The target is an MPN domain-containing protein from Sphingomonas: MVAVAYLDPNRRLLGMRHVAGGRDQVAVSIRRIAADALTFDAVGVVMAHNHPSGDATPSARDLAFTRALAAGLRTLEVVLLDHLVIAGERVTSLRAMGVV

The starting binder is a nanobody, numbered sequentially along its chain: EVQLVESGGGVVQPGGSLRLSCAASGFTFSDHTMYWYRQAAGIERELIASIIIFGLASYVDSVKGRFTISRDNSENTMYLQMNSLRAEDTGLYYCASSEPEGGIYRADKISYWGQGTLVTVSS

In silico complex, binder last:
Amino acid sequence: MVAVAYLDPNRRLLGMRHVAGGRDQVAVSIRRIAADALTFDAVGVVMAHNHPSGDATPSARDLAFTRALAAGLRTLEVVLLDHLVIAGERVTSLRAMGVV
Amino acid sequence: EVQLVESGGGVVQPGGSLRLSCAASGFTFSDHTMYWYRQAAGIERELIASIIIFGLASYVDSVKGRFTISRDNSENTMYLQMNSLRAEDTGLYYCASSEPEGGIYRADKISYWGQGTLVTVSS
């Protein structure tokens, strides 16, 4: 499951895209996130997804996607504020890891 | 039918605390963004806090650091812990939620409202 939150300059929620599990709904493209950010007139984005395994360690794909997303959004003057990996009660912040 | 039922309102002195609850039914609670609104007399409802499906919260400036929104998906319940209450926090507090459209939850398009629970902060 993936959630992408779109925020105004005061970090108030403007809207959220949510993609439930399943293969054909598992990927959220950078193009879609960018289009949503423009639609909401957002200046900030927070992305979160869960690992049902209970392991909050980001995958290599998580890291690569996060870097590409941050770079893409930056060209639109939108900041990727964080990407959170959630496993039960554990949360890993990719911003805290220096990826964002 | 979706129902949102608030509870926990009451009378409290300035500086006091209250915990509000919102029991939700009629939808998949874990998939919905939830909101707290409040309405003081003579004023339109204002958004004060929101929480998305993974528990990420946002707040208006007037309540940051004093109020904490949370959710328990196993109990289909959202909470608002209100600390350091002030007279200006007096009002009717509403639980609210957005219905998604194509996987999109819009904060400016509330689909469901509770009936409200009254909070009175008086010295």

All structures and binding outcomes here are computed rather than measured.

Q: Following Asp31Glu in CDR1, how does the binder compare with the starting design?

A: It is predicted to bind comparably. Asp31 rests against target His18 and makes a backbone hydrogen bond to it. The longer glutamate keeps the charge and the contact but loses the bond, which suggests that the bond contributes little. The starting design remains the running best.

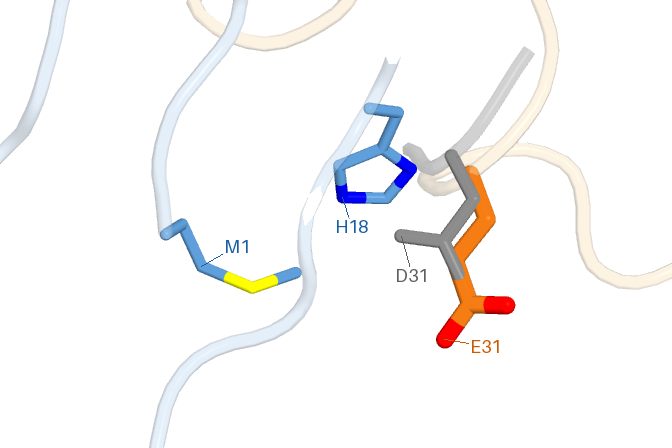
Asp31Glu beside target Met1 and His18, with the old side chain gray, the new one orange and target residues blue. Each close-up shows one of several predicted models, with close polar atoms joined by dashes; the text follows the consensus of the predictions, so the two can differ.

Q: Would Ser50Ile in CDR2 help or hurt the interaction with the target?

A: It is predicted to hurt badly. Ser50 only grazes target Leu13, yet with isoleucine the binder cannot be placed reliably on the target. A bulky, branched side chain may not fit here, though there is no dependable structure to confirm that. Serine stays.

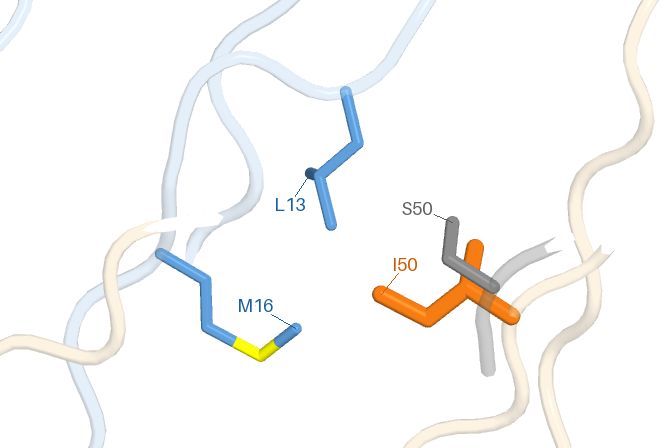
Ser50Ile beside target Leu13 and Met16.

Q: True or false: compared with the running best, Arg106Leu in CDR3 changes binding very little.

A: False; predicted binding deteriorates sharply. Arg106 lies against Phe40 on a target helix, while the leucine variant has no trustworthy bound arrangement. Arginine's long reach and flat, positively charged tip can suit an aromatic ring, and a shorter hydrocarbon may be unable to replace them. Arginine stays.

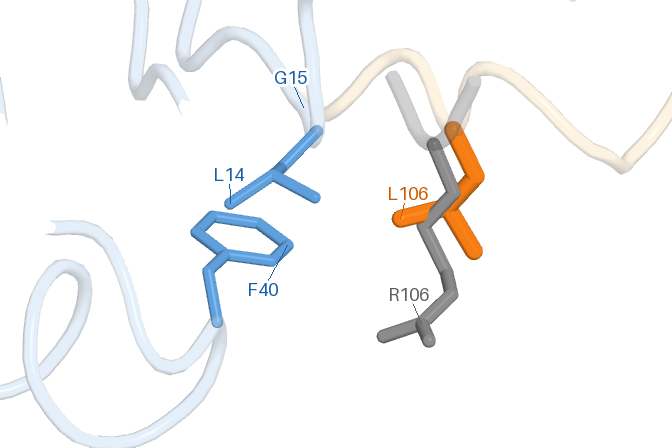
Arg106Leu with target Leu14, Gly15 and Phe40.

Q: Would Ser98Asn in CDR3 disrupt binding to the target?

A: No, it is predicted to enhance binding. Neither residue touches the target consistently. Elsewhere, binder Ile53 loses contact with target Met16, and binder Gly103 loses its backbone hydrogen bond with target His18. The contacts do not explain the gain. Ser98Asn is carried into the running best.

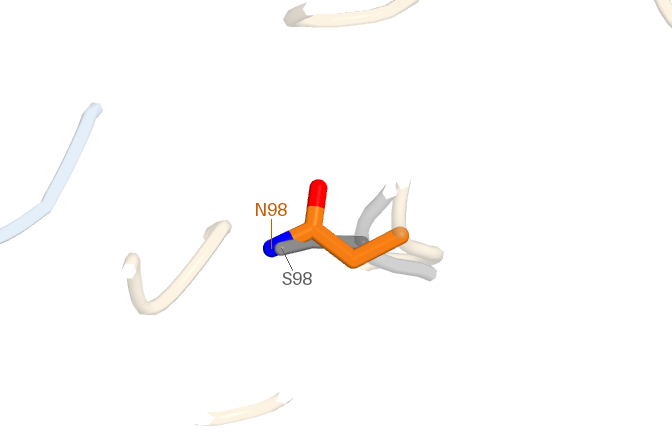
Ser98Asn, with no target residue near enough to be drawn.

Q: Does the Ser58Phe variant, altered in CDR2, outperform the running best at binding?

A: Yes, it is predicted to outperform. Ser58 hydrogen-bonds to the backbone of target Leu13. Phenylalanine gives up that bond and covers target Ala5, Leu7 and Leu13, while binder Leu47 comes against target Arg12. Burying this nonpolar patch under a ring is plausibly worth more than the polar link. Phe58 joins Asn98 in the running best.

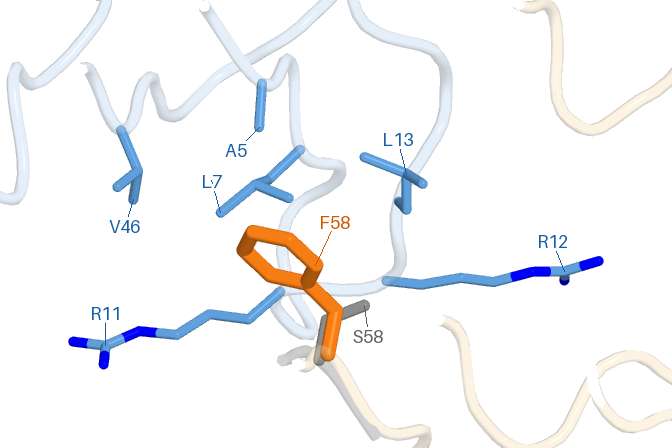
Ser58Phe among target residues including Ala5, Leu7 and Leu13.

Q: Suppose we are deciding whether to order Phe54Val/Gly103Glu, which alters CDR2 and CDR3. Does it bind better or worse than the running best?

A: Neither; predicted binding is about the same. Val54 still touches target Met1, Ala3 and Ile86 but lacks the ring's reach to Ala48, His49 and Asn50. Glu103 gains a salt bridge with target Arg17, a backbone hydrogen bond with His18 and contact with Val19.

Meanwhile, binder Ile53 leaves target Met1 and Ala3, binder Gly102 loses its hydrogen bond to target Arg17, and binder Lys64 approaches the like charge of target Arg11. Gains and losses may cancel, but neither substitution is tested alone. Neither is kept.

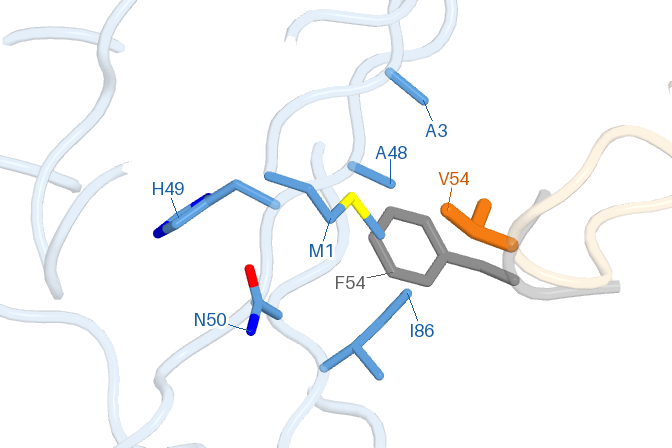
Phe54Val with target Met1, Ala3, Ala48, His49, Asn50 and Ile86.

Q: Following Tyr105Pro in CDR3, how does the binder compare with the running best?

A: It is predicted to bind worse. Tyr105 lies against target Met16, and their backbones share a hydrogen bond. Proline touches target Leu13 and Leu14 instead, while binder Gly103 takes over the pairing with Met16. Binder Gly102 and Ile104 both let go of target Arg17, and binder Leu47 leaves target Arg12. Proline has no backbone NH to donate, which may be why the loop shifts along the target strand. Tyrosine stays.

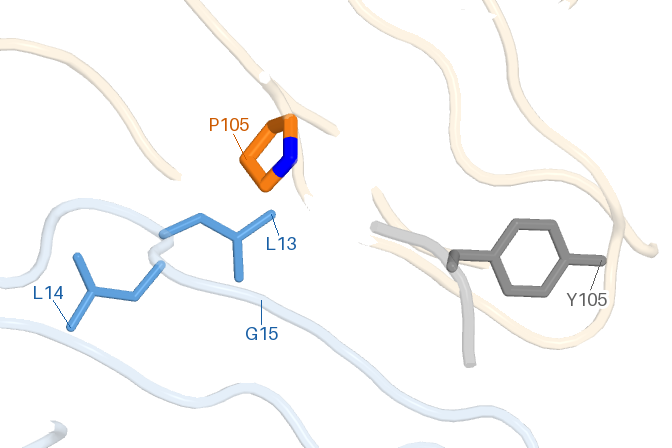
Tyr105Pro near target Leu13, Leu14 and Gly15, with the old binder laid onto the new pose.

Q: Would Ile52Met in CDR2 help or hurt the interaction?

A: Hurt, according to the prediction. Ile52 sits against target Met16, and methionine keeps that contact while also reaching target Ala5. However, binder Ser50 parts from target Leu13, and binder Leu47 from target Arg12. The longer, more flexible side chain may unsettle its neighbours more than its extra reach repays. Isoleucine stays.

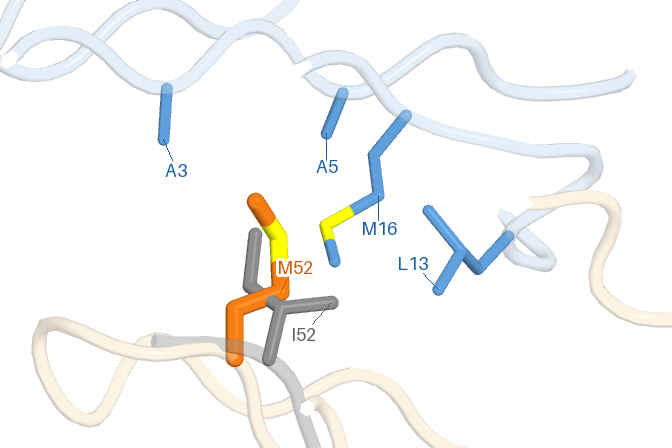
Ile52Met with target Ala3, Ala5, Leu13 and Met16.

Q: True or false: compared with the running best, Leu56Ile in CDR2 changes binding very little.

A: True, as modelled. Both side chains meet Leu84 on a target strand. They are equally large and similarly nonpolar, and this contact seems indifferent to where the chain branches. The running best keeps leucine.

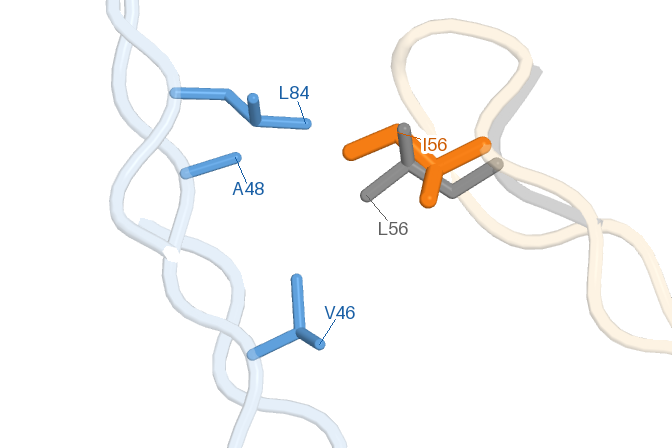
Leu56Ile with target Val46, Ala48 and Leu84.

Q: Would Ala107Arg in CDR3 disrupt binding to the target?

A: No, predicted binding is about unchanged. Arginine preserves alanine's contact and backbone hydrogen bond with target Leu14, adding contact with Leu13 and a salt bridge with Asp8. Target Arg12 also gains a salt bridge with binder Glu46 and a hydrogen bond with the backbone of binder Leu47.

Against that, binder Lys64 nears the positive target Arg11, and binder Gly102 loses its bond to target Arg17. These costs may offset the gains, and salt bridges often add little when water competes for the charges. Alanine stays.

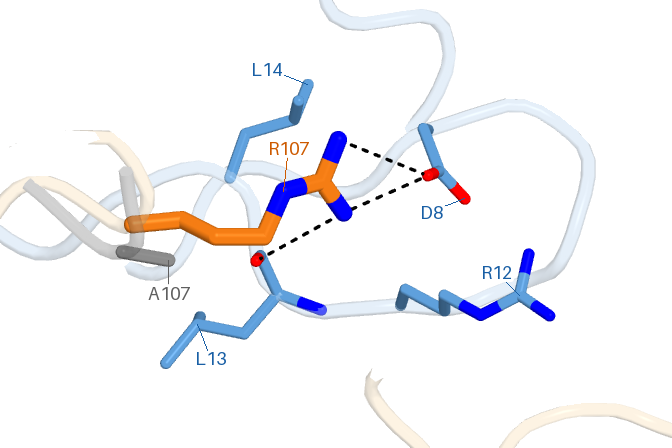
Ala107Arg with target Asp8, Arg12, Leu13 and Leu14.

Q: Does the Ala107Pro variant outperform the running best at binding?

A: No, they are predicted to perform alike. Proline loses the backbone hydrogen bond with target Leu14 but nestles against both Leu13 and Leu14, and binder Leu47 leaves target Arg12. The bond appears dispensable here, perhaps because nonpolar contact makes up for it. The substitution is not kept.

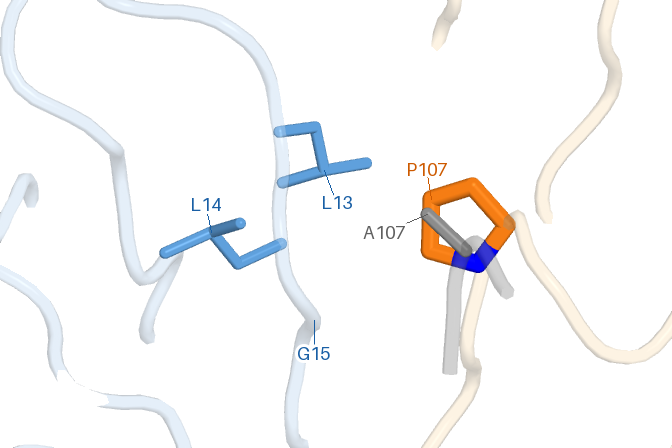
Ala107Pro with target Leu13, Leu14 and Gly15.

Q: Suppose we are considering an order for Ile53Thr in CDR2. Does it bind better or worse than the running best?

A: Worse; predicted binding drops. Ile53 touches target Met1, Ala3 and His18, whereas threonine reaches only His18. The smaller, more polar side chain gives up nonpolar contact and gains nothing in exchange, a likely reason for the decline. The running best is unchanged.

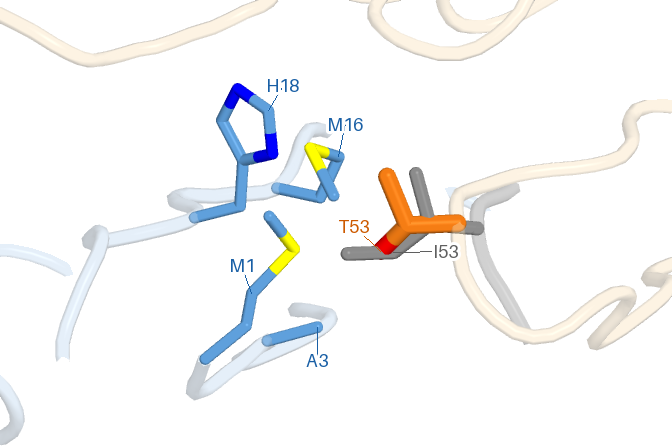
Ile53Thr with target Met1, Ala3, Met16 and His18.

Q: Following Ile104Val in CDR3, how does the binder compare with the running best?

A: It is expected to bind comparably. Isoleucine and valine both lean on target Arg17 and Phe40, so isoleucine's extra carbon seems unnecessary for this contact. With no clear gain, Ile104 stays.

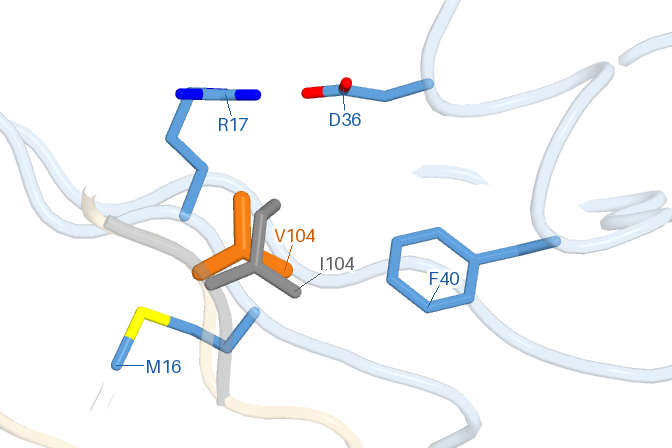
Ile104Val with target Met16, Arg17, Asp36 and Phe40.

Q: Would Thr33Val/Ile53Pro, in CDR1 and CDR2, help or hurt the interaction?

A: It is predicted to help. Thr33 only skims target Leu13 and Met16, while valine, with a methyl in place of the hydroxyl, settles against Met16. Pro53 also meets target Met16, giving up isoleucine's contacts with Met1, Ala3 and His18. Binder Leu47 leaves target Arg12.

Evidently position 53 need not touch target Met1 and Ala3 in every setting. A more nonpolar surround for Met16 may account for the gain, and proline may also steady the loop, but neither substitution can be credited alone. Both enter the running best.

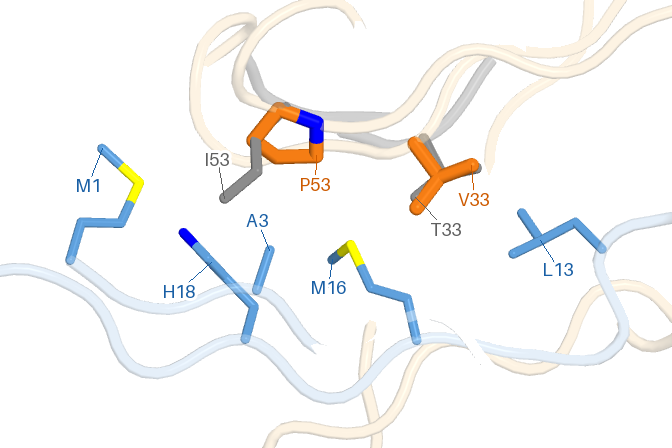
Thr33Val/Ile53Pro with target Met1, Ala3, Leu13, Met16 and His18.

Q: True or false: compared with the running best, Tyr105Pro/Ala107Pro in CDR3 changes binding very little.

A: False; computed binding deteriorates greatly. Position 105 loses its backbone bond with target Met16 and its contacts with Met16 and His18, moving to Leu13 and Leu14. Position 107, formerly bonded to target Leu14, has no lasting contact. Binder Gly103 switches its backbone pairing from target His18 to Met16, binder Pro100 bonds to target His18, and binder Gly102 and Ile104 release target Arg17.

This resembles the shift with Tyr105Pro alone. Since Ala107Pro alone is tolerated, Pro105 is the likelier cause, though those trials use an earlier running best. Neither substitution is kept.

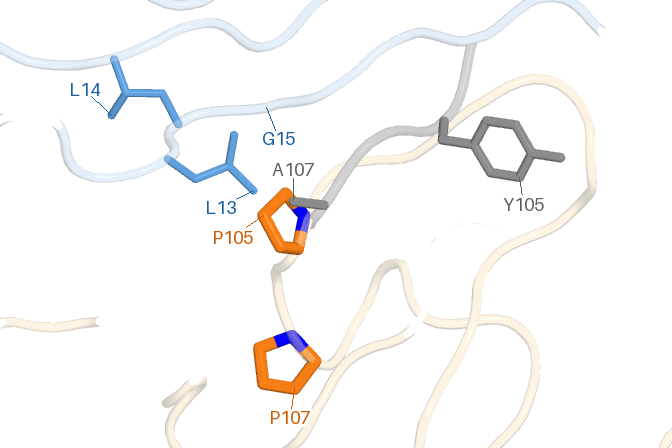
Tyr105Pro/Ala107Pro near target Leu13, Leu14 and Gly15, with the old binder laid onto the new pose.

Q: Would Gly102Asn in CDR3 disrupt binding to the target?

A: No, modelled binding looks much the same. Both residues hydrogen-bond to target Arg17 through their backbone, so the added side chain seems to be accommodated without contributing much. Glycine stays.

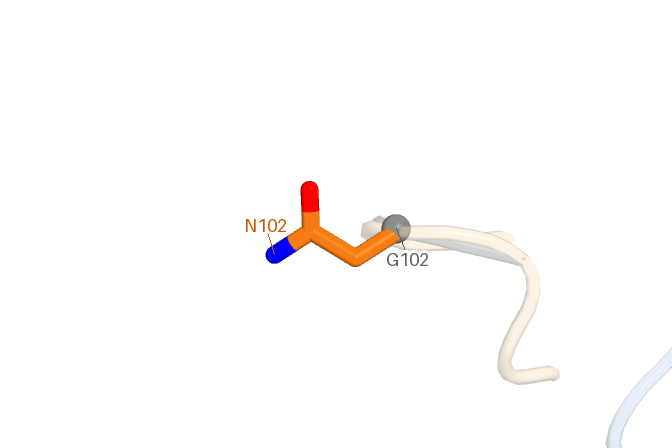
Gly102Asn, with no target residue close enough to be shown.

Q: Does the Phe58Ile variant, altered in CDR2, outperform the running best at binding?

A: No, it is predicted to underperform by a wide margin. Phenylalanine covers target Ala5, Leu7 and Leu13, which isoleucine scarcely reaches. Target Leu13 gains contact with binder Ala107 but loses binder Ser50, and binder Asp31 leaves target His18. With serine also inferior here, the patch seems to need the ring's size and shape as well as its nonpolar character. Phenylalanine stays.

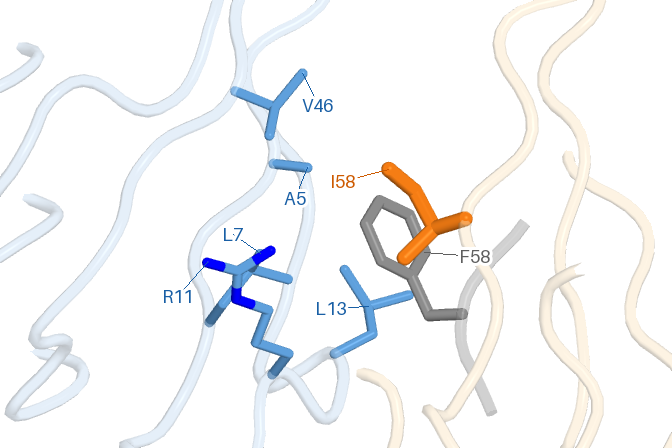
Phe58Ile among target residues including Ala5, Leu7 and Leu13.

The best design overall carries Thr33Val/Ile53Pro/Ser58Phe/Ser98Asn. It has a confidently modelled interface and is predicted to bind far better than the start.

Its sequence is: EVQLVESGGGVVQPGGSLRLSCAASGFTFSDHVMYWYRQAAGIERELIASIIPFGLAFYVDSVKGRFTISRDNSENTMYLQMNSLRAEDTGLYYCASNEPEGGIYRADKISYWGQGTLVTVSS

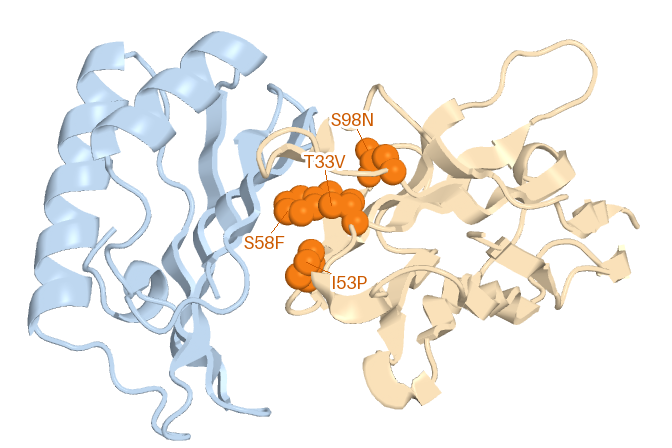
The whole final complex, with the target pale blue, the binder pale orange and the side chains that differ from the start as orange spheres.

What, then, does this target want from a binder? The predictions favor nonpolar cover for its strands, supplied largely by CDR2. An aromatic ring at binder position 58 suits target Ala5, Leu7 and Leu13. Compact nonpolar residues suit target Met16: binder Ile52, with Val33 and Pro53 as a pair. Binder Phe54 spans the surface around target Ala3 and Ile86, though valine is tolerated alongside Glu103, and either leucine or isoleucine serves at position 56.

They also favor a CDR3 whose backbone pairs with the target strand from Leu14 to His18, with binder Tyr105 opposite target Met16. Target Phe40 is met by isoleucine or valine at binder position 104 and arginine at 106. Binder Asn98 is preferred to serine, for reasons the contacts do not reveal.

Within the binder, the predictions argue against proline at 105, isoleucine at 50 or 58, leucine at 106, methionine at 52 and threonine at 53. The variants that add salt bridges bring no clear predicted gain, so well-fitted nonpolar contact and an aligned CDR3 backbone look like the better priorities.